Side-chain edits in a minibinder against YlbF

The target was the regulatory protein YlbF from Brevibacillus, or possibly one domain of it. Its site was a largely helical surface, with nonpolar side chains lying among polar and charged ones.

Target sequence: MIDIPSELDMASLLYEADHLAIMINESQEVNDYLQTKQAMENDEKVLLYIQRFERKKLDYEEVQRFGKYHPDFHKVMAEIRELKQSYEALPTVREFKKAEASLDQLLYQVGRVIADSVSESVKVPSNNPIMEAMASGCGTGGSCGCGNKEKKHA

Starting binder, 70 residues: GPPNFSLILPALKRLAKELRAFAKKLEEEDEEDEDDDGEEDEDEPEIIFSIVRYALYYRFFFGLNKKENN

Here is the predicted structure of the unmutated complex.
Amino acid sequence: MIDIPSELDMASLLYEADHLAIMINESQEVNDYLQTKQAMENDEKVLLYIQRFERKKLDYEEVQRFGKYHPDFHKVMAEIRELKQSYEALPTVREFKKAEASLDQLLYQVGRVIADSVSESVKVPSNNPIMEAMASGCGTGGSCGCGNKEKKHA
Amino acid sequence: GPPNFSLILPALKRLAKELRAFAKKLEEEDEEDEDDDGEEDEDEPEIIFSIVRYALYYRFFFGLNKKENN
């Protein structure tokens, strides 16, 4: 029988979690994320696209003020989509998105390992832990139409 | 150089092992008090996991945001 003081056990767990978070913050994945983000933010082409997007946002708000009956509503939406696609095709944006995905995968793997240590029945959110906990709608108990109520077998 | 997954993985496995040991002790305490009544509060292991996971992610995102603003 091991009599471990519960307060020290919890404090030790939180200390190790804090240390792990610091190690992840110093990881290659975070360094690549920050480096590619800075390269994207300093890219003059990116800055020009941000200005274009801000102007299109003003156009969108004007169209939206007159409502969905505005004859140019769909044209403005299509132009915003095209601008977004061109923005995401920029090399600095693509490299940032790649680094972002790698970091997200690392965080997912960390969460998965921790969840498995407590119980195999504990569910780990996929790549969107905050979004899955908040935006899934299942947390509200609503009829959000999650669609997948889990396989009905054991 | 910066730590990579090979350095992160041992620390992660150590935390996971300690979490499992702590959760098992909590389950053993509930078993001792559990009669045929089955009145259980099985949320405590999940609560401990949630607290540790939240603390990990909160500290990580706080540190990341600090680096982005510097």

The binder laid two helices across this site, on a surface that included target residues M10, L13, L20, I24, L107 and I114. Each variant was made from the working design, the best binder up to that point, and compared with it. All structures and effects on binding described here were computed rather than measured.

The first variant combined L56I and F60V in the binder's second helix and ranked worse. L56 had rested against target A17, L20 and A21, whereas isoleucine met A17 and V110. F60 had reached target I24, N25, V30, L103 and L107, but valine touched only A21 and I24 and lost the backbone hydrogen bond to N25. Both new residues branch close to the backbone and probably filled the site less well, although their effects could not be separated.

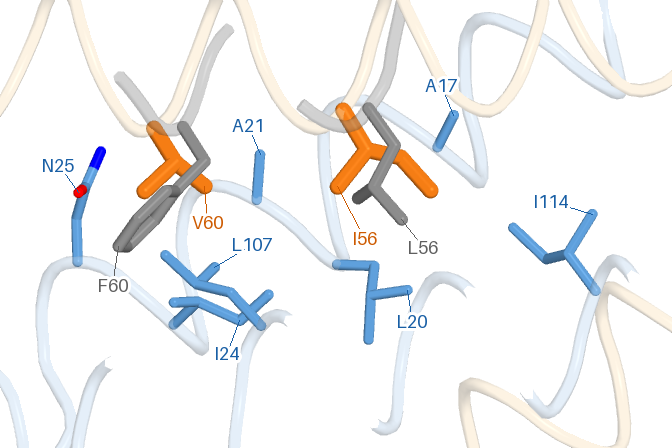
F60V and L56I near target A17, L20, A21, I24 and L107, with old side chains gray, new ones orange and target residues blue. The close-ups each come from a single predicted structure, whose polar contacts are dashed; a bond that most other predictions lack is treated as absent in the text.

With V52F and F61I, the binder was predicted to bind far worse. V52 had only grazed target M10, L13, L14 and A17, and F61 had brushed L107. The variant could not be placed reliably on the target. A ring at position 52 may have been too bulky, or the loss of F61 may have disturbed the binder itself.

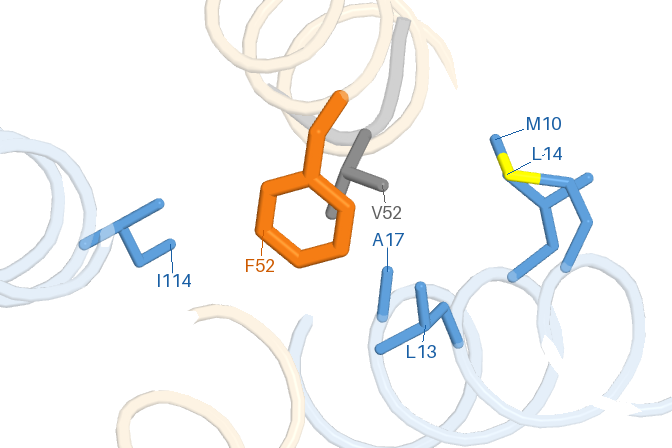
V52F, laid onto the earlier pose, among target M10, L13, L14, A17 and I114.

L56V, made alone, came out behind in the prediction. Valine kept target A17 and L20 but no longer reached A21, and binder F49 and R53 lost touch with target V122 and P125. A new salt bridge from binder R20 to target E120 did not compensate. Leucine's extra length apparently suited this nonpolar patch.

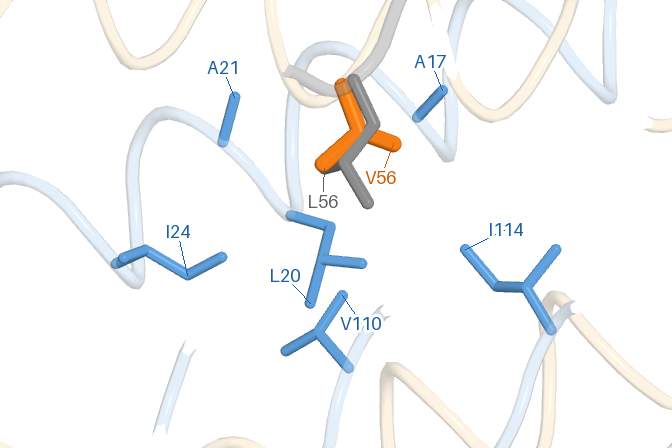
L56V beside target A17, L20, A21 and V110.

The pair A16L and F61V was expected to make a much weaker binder. In the first helix, A16 had formed a backbone hydrogen bond to target S117, which leucine exchanged for contact with V113 and I114. V61 had no lasting target contact. Binder L12 and F60 also lost target V110 and L103, respectively, suggesting that one or both edits had shifted how the helices sat.

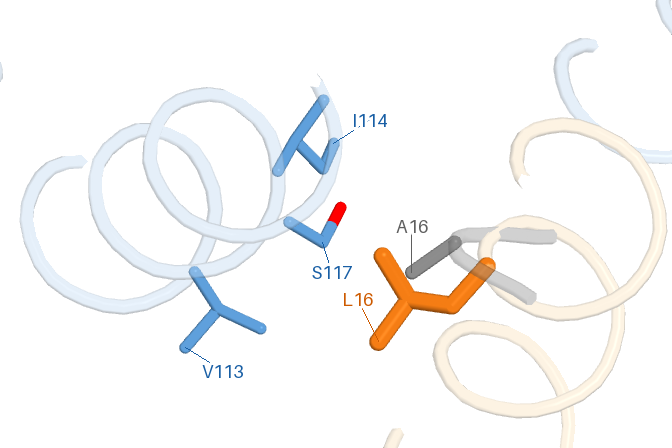
A16L next to target V113, I114 and S117.

F22Y with K67R ranked better, and this variant became the working design. Y22, in the first helix, kept the old contacts with target D9 and L13 and added L8. R67, near the binder's end, still touched target L34 and hydrogen-bonded to the N25 backbone, but traded lysine's salt bridge with E26 for a hydrogen bond to N31. Binder Y57 also settled against target L107. Both edits preserved the character of the side chain while extending its reach and hydrogen-bonding capacity, and either could have supplied the gain.

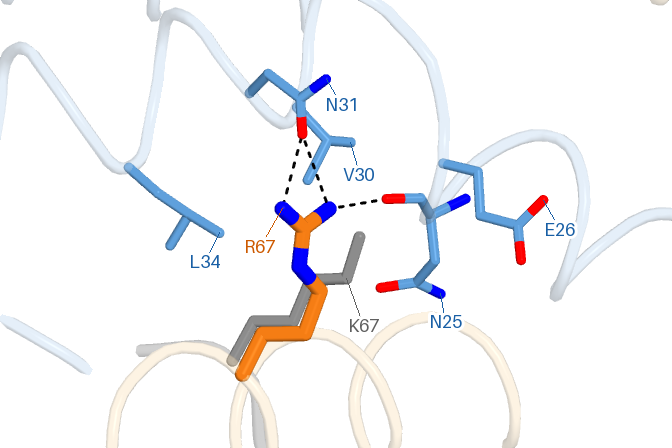
K67R among target N25, E26, N31 and L34.

When P2V accompanied L56V, the variant was predicted to bind worse. Valine at position 2, in the opening loop, met target S27 and Q28, where proline had made no persistent contact. Position 56 kept target L20 but exchanged V110 for A17. The added loop contacts evidently did not offset the shorter side chain at 56.

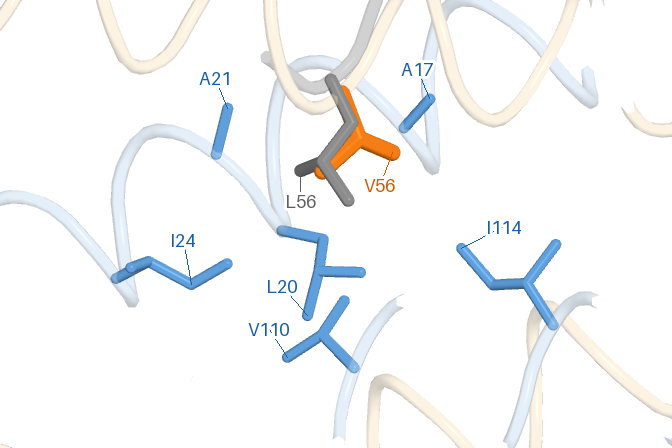
L56V with target A17, L20, I24 and V110.

K25E and A55L together came out behind. K25, in the first helix, had donated a hydrogen bond to the backbone of target L8, which a glutamate side chain cannot do, and E25 scarcely reached that residue. L55 pressed against target L14, which alanine had only skimmed. The lost bond may have outweighed this nonpolar gain, though neither edit was tried alone.

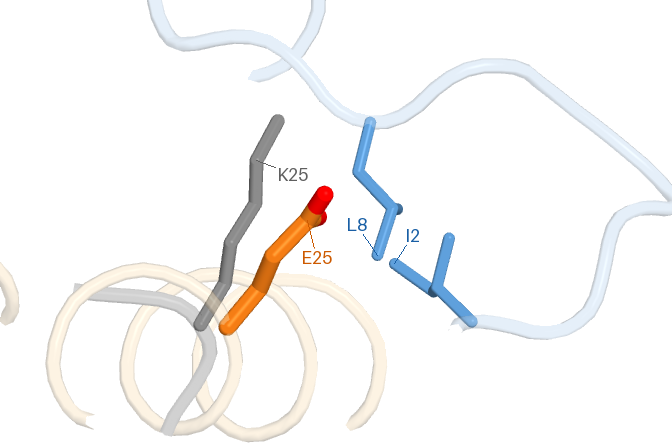
K25E near target I2 and L8, with the old binder laid onto the new pose.

A variant carrying K25R and R53Y ranked about level with the working design, which was retained. Arginine, also a donor, preserved the bond to the target's L8 backbone. Y53 lay against target G111 and P125, where R53 had made no consistent contact, but binder Y57 lost its contact and hydrogen bond with L107. These changes may have cancelled.

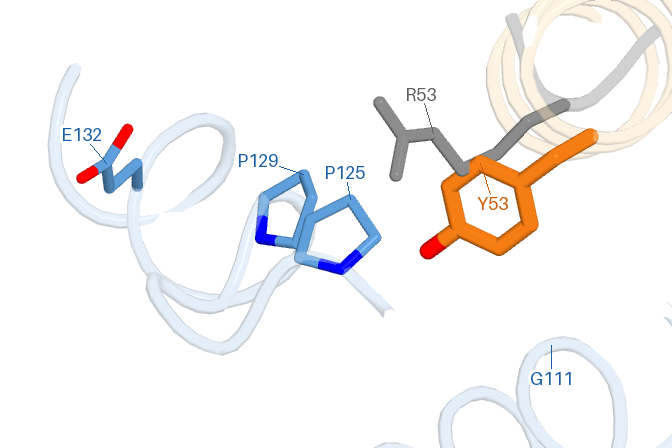
R53Y with target G111, P125, P129 and E132.

V52W with R67S ranked far worse. The model offered no dependable arrangement of the complex, so new contacts could not be read. Tryptophan put a very large ring where valine had lightly touched target M10, L13, L14 and A17, while serine removed the long side chain that had served N25, N31 and L34. Crowding at 52 would fit the earlier phenylalanine variant too, but both had a second edit.

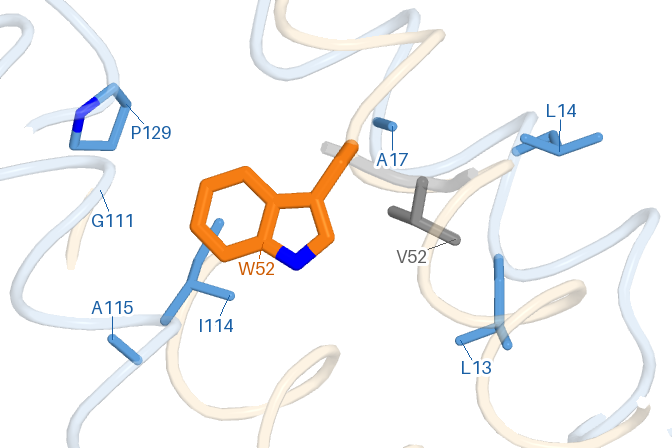
V52W, laid onto the earlier pose, among target L13, L14, A17 and I114.

The combination of I8W and E68S fell far behind in the prediction. W8, in the first helix, retained target M23 and I24 and added L106 and V110. S68 lost glutamate's salt bridge to target K37 and hardly touched L34, and binder Y57 came away from L107. The ring may have strained the fit, or the short serine may have loosened the binder's end; wider contact at position 8 was no guarantee of improvement.

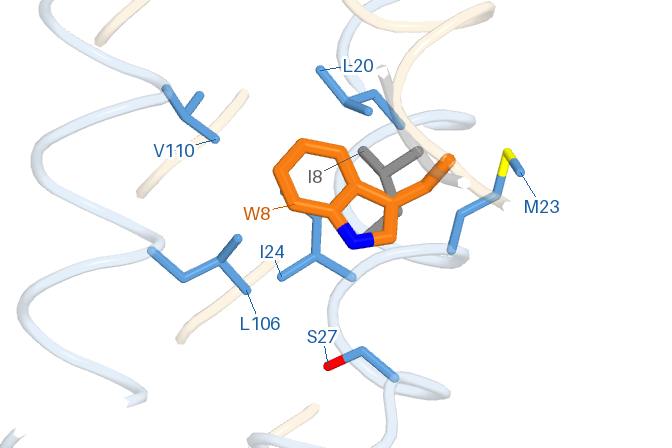
I8W among target M23, I24, L106 and V110.

I48F with F61N was predicted to bind much worse. I48, early in the second helix, had leaned on target M10, while F61 had no regular target contact. No trustworthy bound structure emerged. Every variant that replaced F61 had now fared far worse, hinting that its ring supported the binder's own fold, although it was never changed alone.

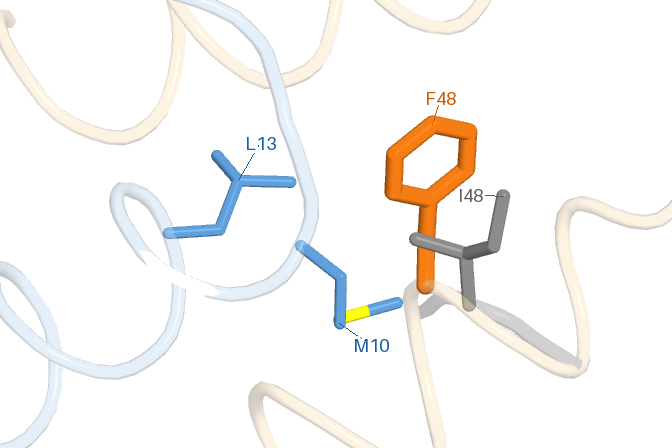
I48F, laid onto the earlier pose, near target M10 and L13.

L9Y and E68Q left the ranking essentially unchanged and were not kept. L9, in the first helix, had just brushed target V113, and tyrosine found no steady partner. Q68 stayed against target L34 and replaced the salt bridge to K37 with a hydrogen bond. Binder Y57 again lost L107. A long polar residue thus seemed adequate at 68, even without a charge.

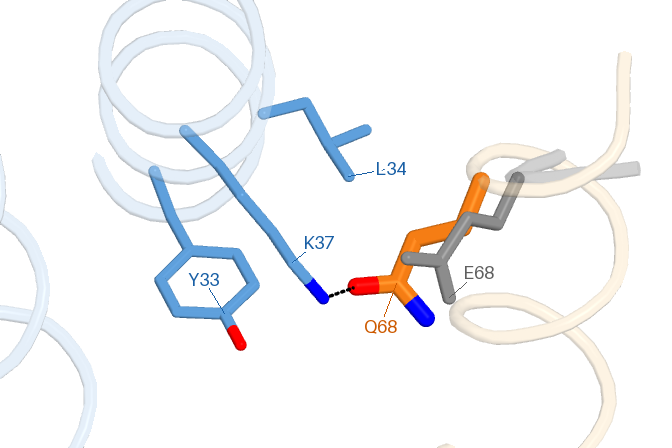
E68Q beside target Y33, L34 and K37, with the old binder laid onto the new pose.

F49A was expected to be a stronger binder and became the working design, retaining Y22 and R67. The phenylalanine, in the second helix, had touched target I114, A115 and V118, whereas alanine met only V118. Around it, however, binder L15 gained target I114, P45 gained V118 and I51 regained M10. Removing the ring probably let the neighbouring residues settle closer to the target.

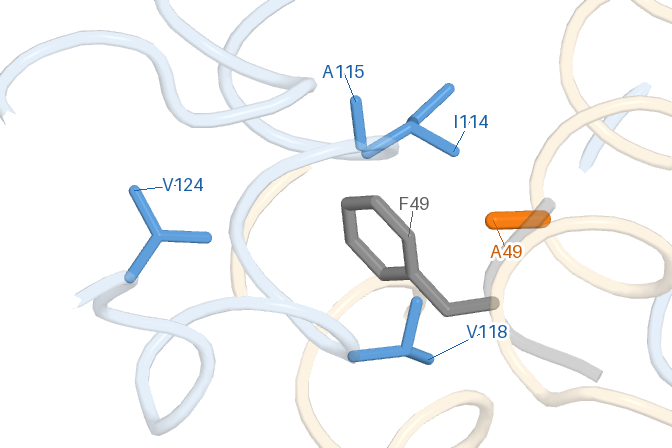
F49A facing target I114, A115, V118 and V124.

The single edit F60R ranked far worse. F60 had occupied a mostly nonpolar pocket formed by target I24, N25, V30, L103 and L107, and with arginine there the binder's position became uncertain. Burying a charge among these side chains was probably costly, as was losing the ring that filled the space.

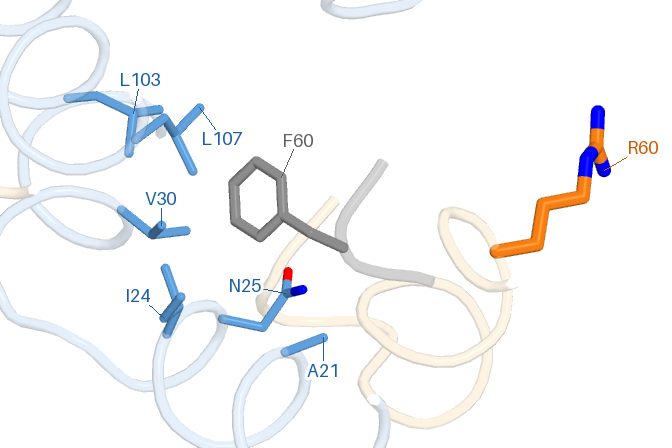
F60R, laid onto the earlier pose, among target I24, N25, V30, L103 and L107.

E44R made no appreciable difference to predicted binding and was set aside. Neither residue held a contact with the target from this position in the loop before the second helix, which probably explained why a charge reversal was tolerated.

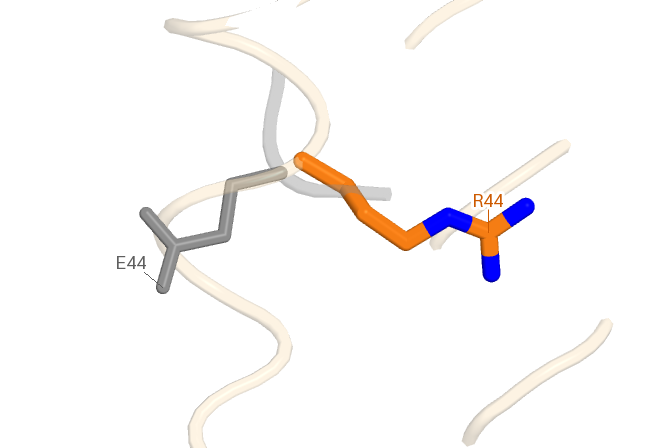
E44R, with no target residue close enough to be drawn.

Y57M came out about even, so tyrosine stayed. Methionine kept the contact with target L107 but could not reproduce tyrosine's hydrogen bonds to the L107 and G111 backbone. Binder R53 gained target I114, while binder E18 lost target L8. The hydrogen bonds appeared dispensable when a nonpolar side chain still covered L107.

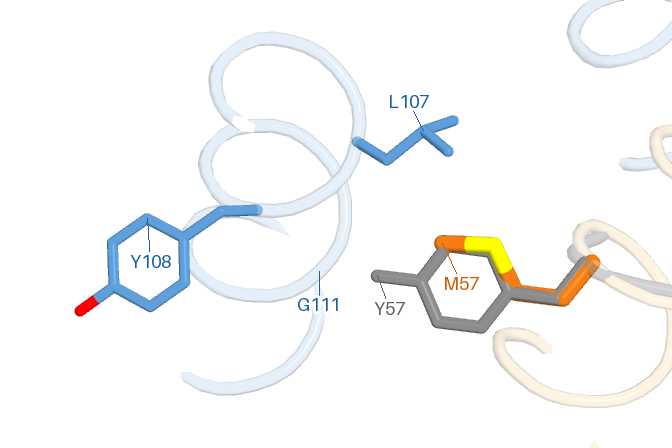
Y57M beside target L107, Y108 and G111.

On its own, I48F was predicted to bind worse. Both side chains touched target M10, and binder P2 gained target Q28, so the contacts did not explain the decline. It was milder than the loss seen together with F61N, consistent with a cost at 61, although the working design had since acquired A49.

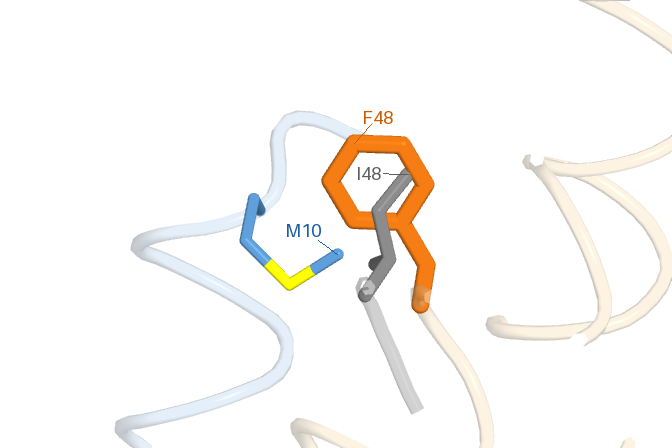
I48F against target M10.

The best design overall carried F22Y, F49A and K67R. It ranked far better than the starting binder, and its interface was predicted with confidence.

Final binder: GPPNFSLILPALKRLAKELRAYAKKLEEEDEEDEDDDGEEDEDEPEIIASIVRYALYYRFFFGLNKRENN

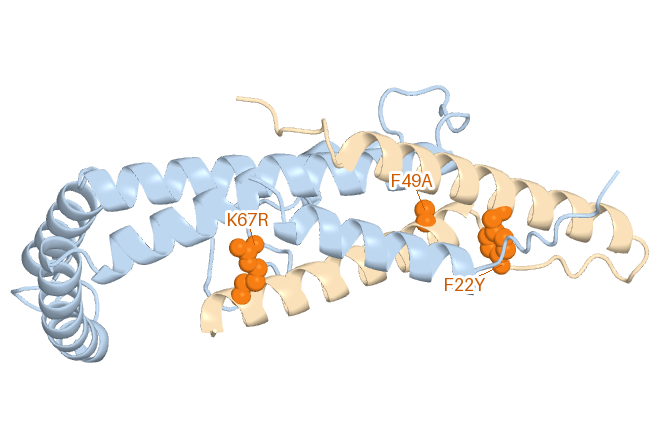
The final complex, with the target pale blue, the binder pale orange and side chains that differ from the start as orange spheres.

The predictions favored a nonpolar core with closely matched side-chain sizes. Binder position 60 was best served by phenylalanine in the pocket of target I24, V30, L103 and L107, position 56 by leucine over A17, L20 and A21, and position 48 by isoleucine against M10. Position 49 did better with alanine near target V118, and 57 accepted tyrosine or methionine against L107. Binder L12, L15 and L19 covered target L13, L20, I114 and V118 between them, but were never edited.

At the rim, the favored designs had tyrosine at 22 near target L8 and D9, a hydrogen-bond donor at 25 for the L8 backbone, arginine at 67 for N25 and N31, and a long polar residue at 68 for K37. The clearest things to avoid were arginine at 60, valine at 56 and phenylalanine at 48 or 49. Paired edits argued, less conclusively, against added bulk at 8, 16 or 52 and against replacing F61. Overall, predicted binding depended more on how well the side chains fitted together than on how much of the target any one of them touched.